The binder covers a surface of a bacterial HIT family protein made of one helix and the strand residues beside it. The helix mixes acidic and basic side chains with nonpolar ones. The binder is a nanobody, and each chain is numbered sequentially, without an antibody numbering scheme. Every structure here, and every gain or loss, is a computational estimate rather than a measurement.

Target sequence: MDCCVFCELETVLTENDLAKAFYDNNPVSEGHVLIVPKRHVEDYFALTTDEKNAIDDLLLKCKVDLDDRYTPAGYNIGVNCGKDAGQTIFHCHVHLIPRYIGDVADPTGGVRGVIPEKQNYKS

Starting nanobody: EVQLQASGGGLVQAGGSLRLSCAASRSSISIYVFGWYRQAPGKQRELVASISRKGRALYPDSVKGRFAISRDNAENTVYLQMNSLKPEDTAVYYCNTWAFGRGEFWGQGTQVTVSS

Modelled complex:
Amino acid sequence: MDCCVFCELETVLTENDLAKAFYDNNPVSEGHVLIVPKRHVEDYFALTTDEKNAIDDLLLKCKVDLDDRYTPAGYNIGVNCGKDAGQTIFHCHVHLIPRYIGDVADPTGGVRGVIPEKQNYKS
Amino acid sequence: EVQLQASGGGLVQAGGSLRLSCAASRSSISIYVFGWYRQAPGKQRELVASISRKGRALYPDSVKGRFAISRDNAENTVYLQMNSLKPEDTAVYYCNTWAFGRGEFWGQGTQVTVSS
């Protein structure tokens, strides 16, 4: 097996049969978690149904713990699929990003901000 | 390390109630989040309730308003009160716990059968 930082990661926050969760080493917010399949698969579209269900379960479990720990005001969930969408590690990783009141001046539009000029489409 | 034992299942008529218990041993439940899952024959296991360390509960829409999860740290036990039971609630129910840095643990299932 080729060396992959997510495949080789053994210290995790939580895991189930097919997926594991850990804090992002470069968090955008306090409590930023990554959830990855245990199998080396490059992007979200290559996941099996069972893998998607396993990731969804960990998203929920992590949210429950993060709510207790950090009391965020909201969350963004996202996946970068492909180099031109910003993927830099080609092992699928789902971002769970806690959001806090005041963390940006105007959070309107949320994930639309992947194209920064297009984030707030009503202003 | 934590061990879980679910109990309280049985046969009940539609519209009835049951209370499931999940007794923990070998560790205090105070550091754990708990969930109740169910699995009907031929179906995927699904979450029906979770309760955080601080007592915040979450439910899917299919059981919201009918099921209530609670925890009693002094008795080291988590409960699922199931009211207004329907035949589609028939399943094996499992308790599950997790904590960051400690992993995930499952109890043995308890059968719930709701007759029409």
């Amino acid at each position: 097996m080729d060396c992959c930082v997510f495949c080789e990661l053994e210290t995790v926050l939580t895991e189930n049969d097919l997926a594991k969760a850990f804090y992002d080493n470069n968090p955008v917010s306090e409590g930023h978690v990554l959830i990855v399949p245990k199998r080396h698969v490059e992007d979200y579209f290559a996941l099996t149904t069972d893998e998607k269900n396993a990731i969804d379960d960990l998203l929920l479990k992590c949210k429950v713990d993060l709510d207790d720990r950090y009391t965020p005001a909201g969350y963004n969930i996202g996946v970068n699929c492909g180099k031109d969408a910003g993927q830099t590690i080609f092992h699928c990783h789902v971002h769970l990003i806690p959001r806090y009141i005041g963390d940006v001046a105007d959070p309107t539009g949320g994930v639309r901000g992947v194209i920064p000029e297009k984030q707030n489409y009503k202003s | 390390e934590v061990q879980l034992q679910a109990s309280g299942g049985g046969l009940v008529q539609a519209g009835g109630s049951l209370r499931l218990s999940c007794a923990a041993s070998r560790s205090s439940i105070s550091i754990y989040v708990f969930g109740w899952y169910r699995q009907a024959p031929g179906k995927q296991r699904e979450l029906v309730a979770s309760i955080s360390r601080k007592g915040r509960a979450l439910y899917p829409d299919s059981v919201k308003g009918r099921f209530a999860i609670s925890r009693d740290n002094a008795e080291n036990t988590v409960y699922l009160q199931m009211n207004s039971l329907k035949p589609e609630d028939t399943a094996v129910y499992y308790c599950n716990t997790w904590a960051f840095g400690r992993g995930e643990f499952w109890g043995q299932g308890t059968q719930v059968t709701v007759s029409s």

At the start, the nanobody's framework meets target Asp57 and Leu60, CDR1 touches Val64, and CDR2 gathers around Asp68. CDR3 contacts Lys61 and reaches between the helix and the strand carrying Leu13 and Thr14. Each variant adds one mutation to the best design so far and is compared with it.

The first variant changes binder Phe100 to Arg. This CDR3 ring packs against target Leu13, Thr14, Cys62, Asp65 and Arg69. Computed binding goes down sharply, and no reliable pose emerges. A positive charge probably fits poorly in a partly nonpolar pocket already bordered by an arginine.

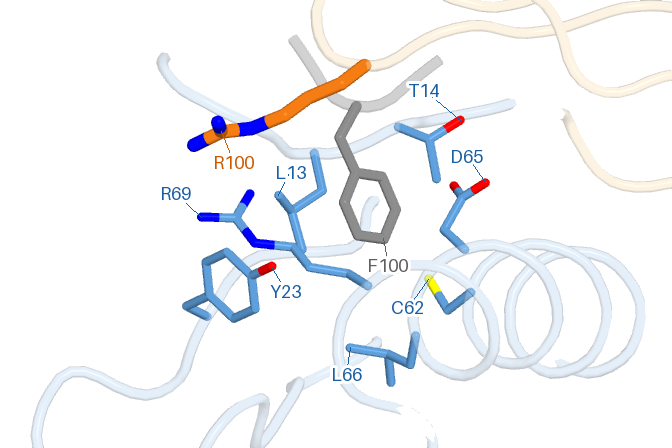
Phe100 to Arg, with the old side chain gray, the new one orange, and target residues including Leu13, Cys62 and Arg69 blue. The close-ups each come from a single predicted structure, whose polar contacts are dashed; only those that persist from model to model count as bonds in the text.

Binder Phe100 to Glu puts the opposite charge in place of the same ring. Predicted affinity is far lower, with the complex again uncertain. The pocket seems to need nonpolar packing that neither charged residue supplies.

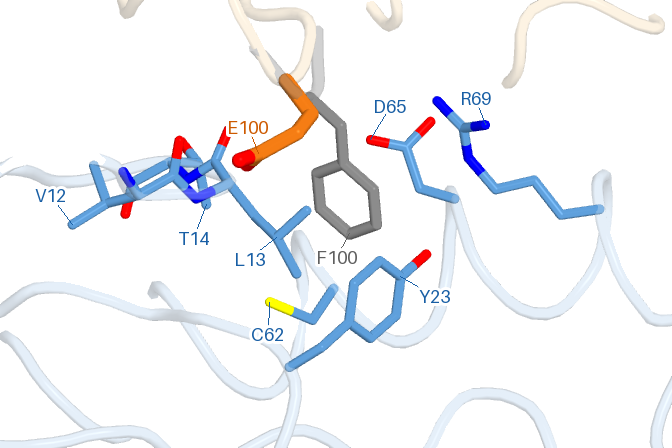
Phe100 to Glu, overlaid on the earlier pose near target Leu13, Asp65 and Arg69.

In CDR1, binder Val33 rests against target Val64. Mutating Val33 to Leu is expected to help, and this becomes the best design so far. Leucine keeps the Val64 contact and also reaches Asp65, so its extra length likely fills space along the helix.

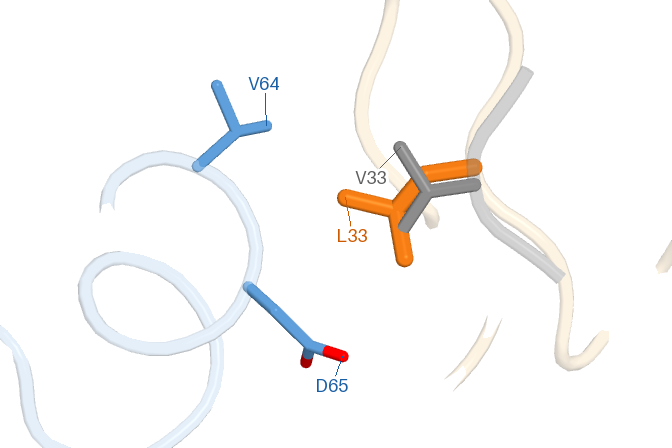
Val33 to Leu beside target Val64 and Asp65.

Binder Asn96, at the base of CDR3, hydrogen-bonds to target Lys61. With Asn96 to Pro, the variant is far inferior by the score and cannot be placed with confidence. Proline lacks the side chain for that bond and may also distort the backbone leading into the loop.

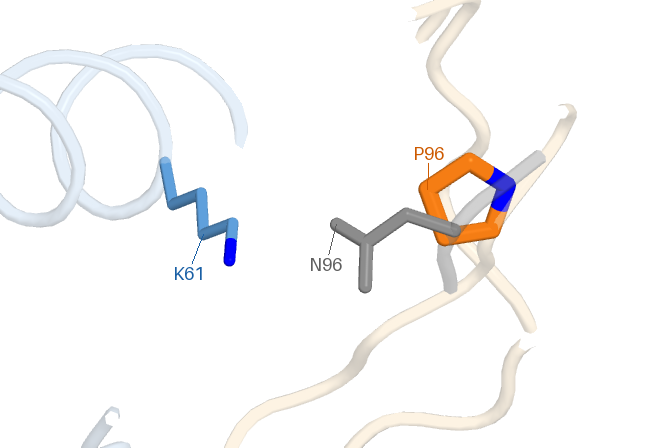
Asn96 to Pro near target Lys61.

Binder Phe100 to Thr swaps the ring in the Leu13 and Cys62 pocket for a small polar group. Computed binding goes down. Threonine hydrogen-bonds to target Asp65 and Arg69 but packs only against Leu13, and the new bonds apparently do not repay the lost packing.

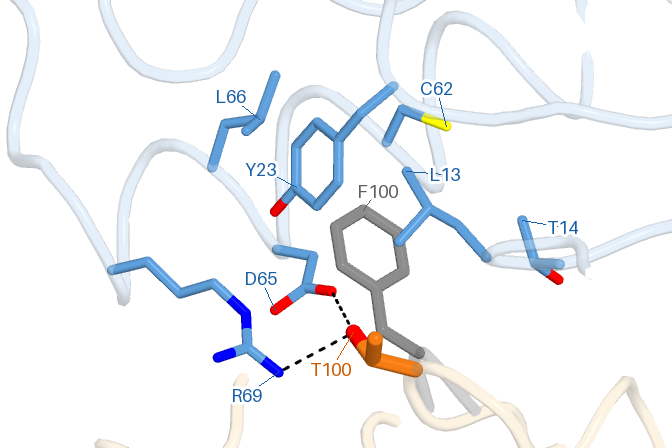
Phe100 to Thr among target Leu13, Cys62, Asp65 and Arg69.

Binder Leu58 in CDR2 lies against target Leu60. Changing Leu58 to Arg is expected to hurt badly, even though the arginine forms a salt bridge with target Asp67 and binder Tyr37 gains contact with Lys61. The new charge sits close to target Lys63, and that repulsion, together with the lost nonpolar contact, may outweigh the gains.

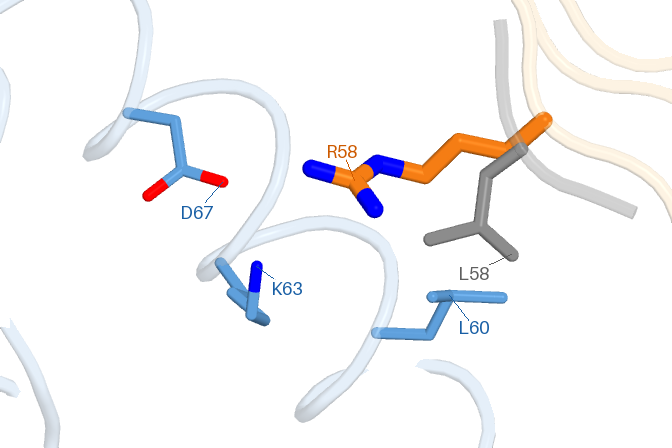
Leu58 to Arg with target Leu60, Lys63 and Asp67.

In the best design so far, binder Arg53 in CDR2 forms salt bridges with target Asp65 and Asp68. It also packs and makes a backbone hydrogen bond at Asp68, while lying near the like-charged Arg69. For Arg53 to Asp, predicted affinity is much lower and the pose is unresolved. Aspartate would give up both salt bridges and face two other acids.

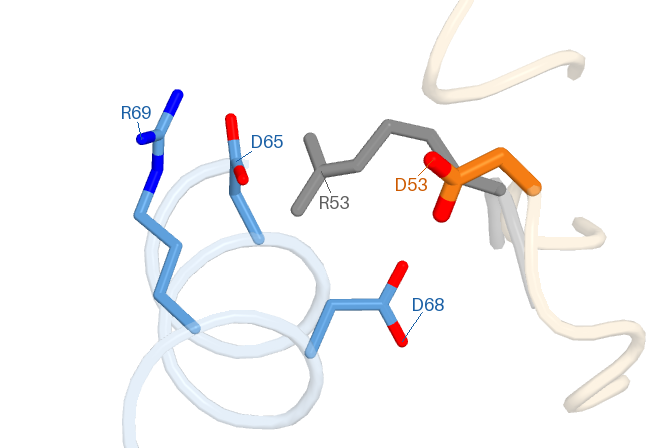
Arg53 to Asp, overlaid on the earlier pose by target Asp65, Asp68 and Arg69.

Binder Leu33 to Glu replaces the side chain packed against target Val64 and Asp65. Computed binding goes down steeply, leaving no dependable model of the complex. A carboxylate is presumably a poor neighbor for both the nonpolar valine and the acidic aspartate.

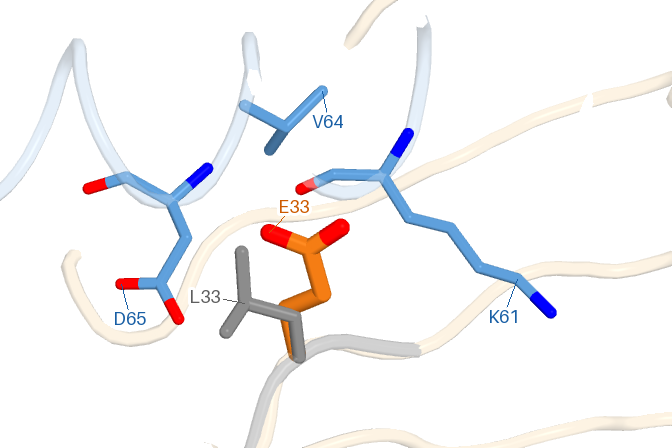
Leu33 to Glu, overlaid on the earlier pose near target Val64 and Asp65.

Binder Arg53 to His puts a small ring where arginine bridges target Asp65 and Asp68. This variant is far inferior by the score, and its placement is uncertain. Histidine is shorter and mostly neutral, so it is unlikely to hold both acids.

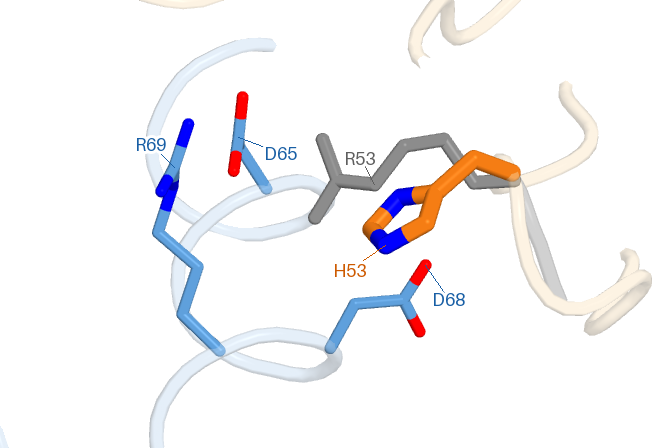
Arg53 to His near target Asp65, Asp68 and Arg69.

Binder Ala99 in CDR3 only grazes target Leu13 and Asp65. With Ala99 to Leu, predicted affinity is lower. Leucine adds just a faint contact with Arg69. Elsewhere, binder Tyr37 and Trp98 gain packing on Lys61 and Val64, while binder Arg56 loses a hydrogen bond to the backbone of target Asp67. These mixed changes do not clearly explain the decline.

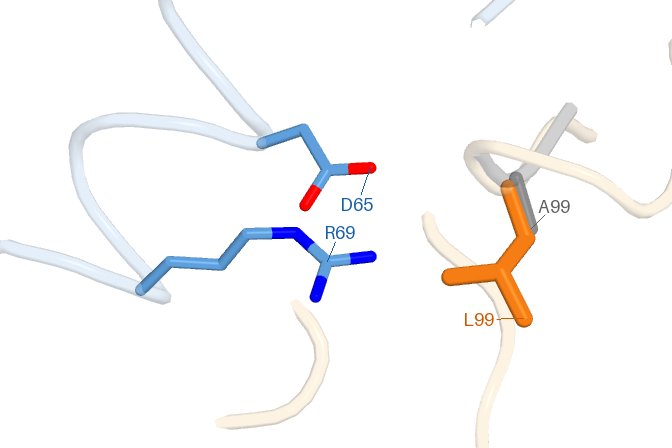
Ala99 to Leu beside target Asp65 and Arg69.

Binder Phe100 to Leu puts a branched aliphatic group in place of the ring that contacts target Leu13, Thr14, Cys62, Asp65 and Arg69. Computed binding goes up, and Leu100 joins Leu33 in the best design so far. Leucine packs on the first four of those residues and on Leu66, and makes backbone hydrogen bonds with Asp65 and Arg69. Binder Arg53 gains a bond to the Asp65 backbone, while Tyr37, Trp98 and Arg56 shift as in the previous variant. Leucine may fit the pocket more closely while preserving the nonpolar packing that threonine largely lost.

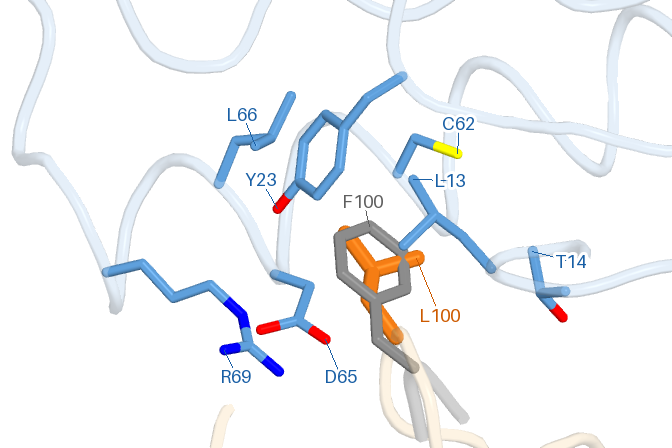
Phe100 to Leu among target Leu13, Thr14, Cys62, Asp65, Leu66 and Arg69.

Binder Arg53 now holds the backbone of target Asp65 as well as its two salt bridges. Arg53 to Lys keeps the positive charge. The mutation is expected to hurt severely, and no convincing pose is found. Charge alone seems insufficient: arginine's broad guanidinium group can bond to several partners in a way that lysine's single amino group may not match.

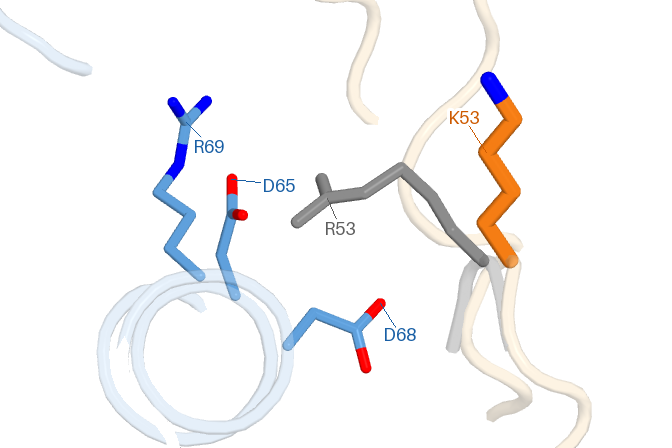
Arg53 to Lys, overlaid on the earlier pose by target Asp65, Asp68 and Arg69.

Binder Arg53 to His is tried again, now with Leu100 present and the same two target aspartates as partners. Predicted affinity is far lower, and the complex remains ill defined. The altered CDR3 apparently cannot compensate for the missing arginine.

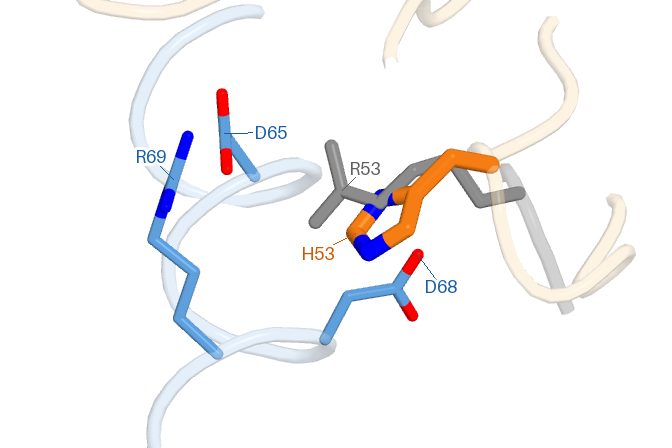
Arg53 to His in the Leu100 design, near target Asp65 and Asp68.

Binder Arg53 to Asp also returns in this background, replacing the partner of target Asp65 and Asp68. Computed binding goes far down, without a trustworthy pose. All three substitutes suggest a need for arginine's reach, shape and charge together.

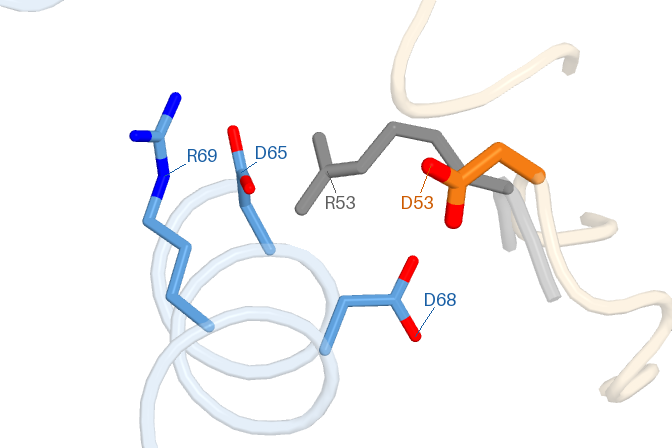
Arg53 to Asp in the Leu100 design, overlaid on the earlier pose near target Asp65 and Asp68.

By now, binder Leu58 only brushes target Leu60 and Val64. Leu58 to Val proves inferior by the score. The shorter valine makes no consistent contact with the target, suggesting that even a light nonpolar touch contributes here.

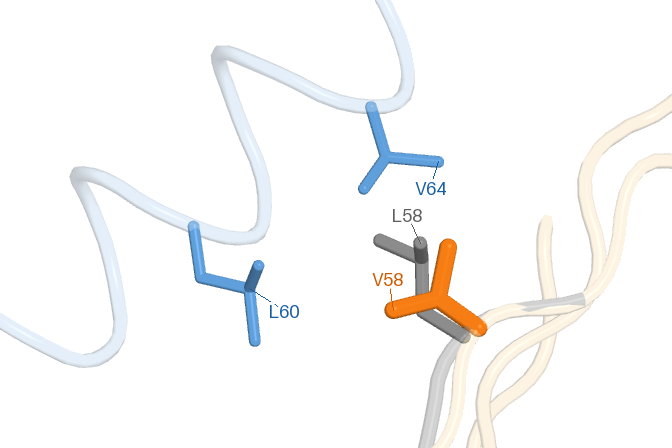
Leu58 to Val near target Leu60 and Val64.

Binder Ser52 in CDR2 hydrogen-bonds to target Asp68. For Ser52 to Asp, predicted affinity is much lower and the binding arrangement is uncertain. The likely cause is that a hydrogen-bond donor gives way to a negative charge facing another.

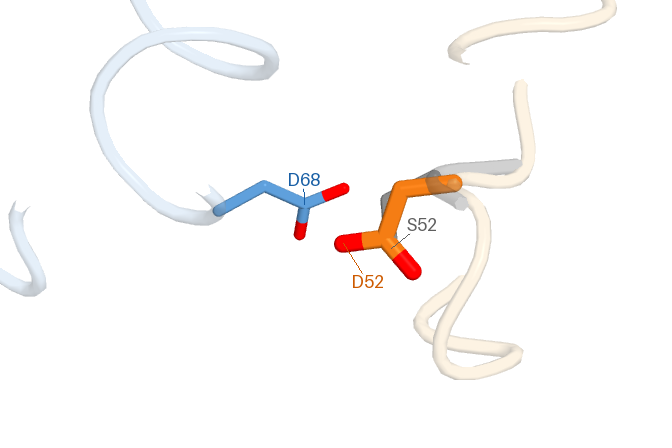
Ser52 to Asp, overlaid on the earlier pose beside target Asp68.

Binder Glu104 in CDR3 forms a salt bridge with target Lys61 but lies near the acidic Asp57. Shortening Glu104 to Asp is expected to help, and the mutation is kept in the best design so far. Aspartate retains the salt bridge, adds a hydrogen bond to target Thr14 and no longer sits close to Asp57. It probably places the same charge in better surroundings.

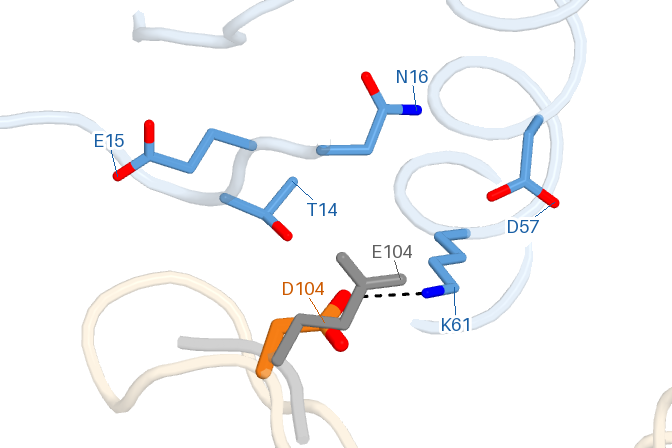
Glu104 to Asp with target Thr14, Asp57 and Lys61.

Binder Trp98 in CDR3 packs against target Lys61 and Val64 and hydrogen-bonds to the Lys61 backbone. With Trp98 to Leu, computed binding goes down greatly and no pose is well supported. Leucine offers neither the broad ring nor its NH donor, and either loss could matter.

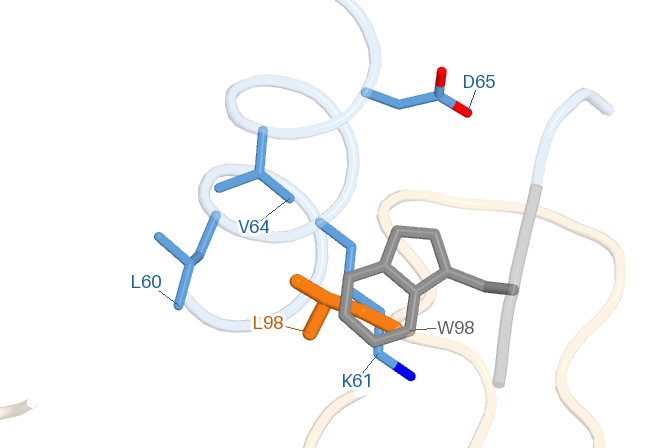
Trp98 to Leu, overlaid on the earlier pose by target Lys61 and Val64.

The best design overall combines Val33 to Leu, Phe100 to Leu and Glu104 to Asp. Its predicted affinity is far higher than that of the starting nanobody, and its interface is modelled with confidence.

Final nanobody: EVQLQASGGGLVQAGGSLRLSCAASRSSISIYLFGWYRQAPGKQRELVASISRKGRALYPDSVKGRFAISRDNAENTVYLQMNSLKPEDTAVYYCNTWALGRGDFWGQGTQVTVSS

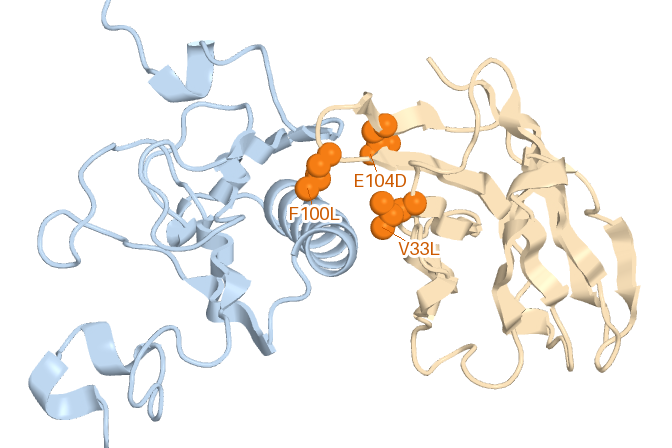
The final complex, with the target pale blue, the binder pale orange and the mutated side chains as orange spheres.

The predictions favor nonpolar side chains of the right size on this target's nonpolar patches: leucine at binder position 100 for the pocket around Leu13, Cys62 and Leu66, at 33 against Val64, and at 58 near Leu60. Around target Lys61, they favor binder Trp98 for packing and a backbone bond, Asn96 for a hydrogen bond, and the short Asp104 for a salt bridge. Target Asp65 and Asp68 are best met by arginine at binder position 53, with Ser52 bonding to Asp68. Binder Tyr37, Gln44, Lys54 and Gly101 add further hydrogen bonds, though none was varied.

The predictions disfavor acids at binder positions 33, 52 and 53, charged or small polar residues at 100, arginine at 58, proline at 96 and extra bulk at 99. Even lysine for Arg53 or leucine for Trp98 is expected to hurt, so these positions appear to need a particular shape as well as the right chemistry.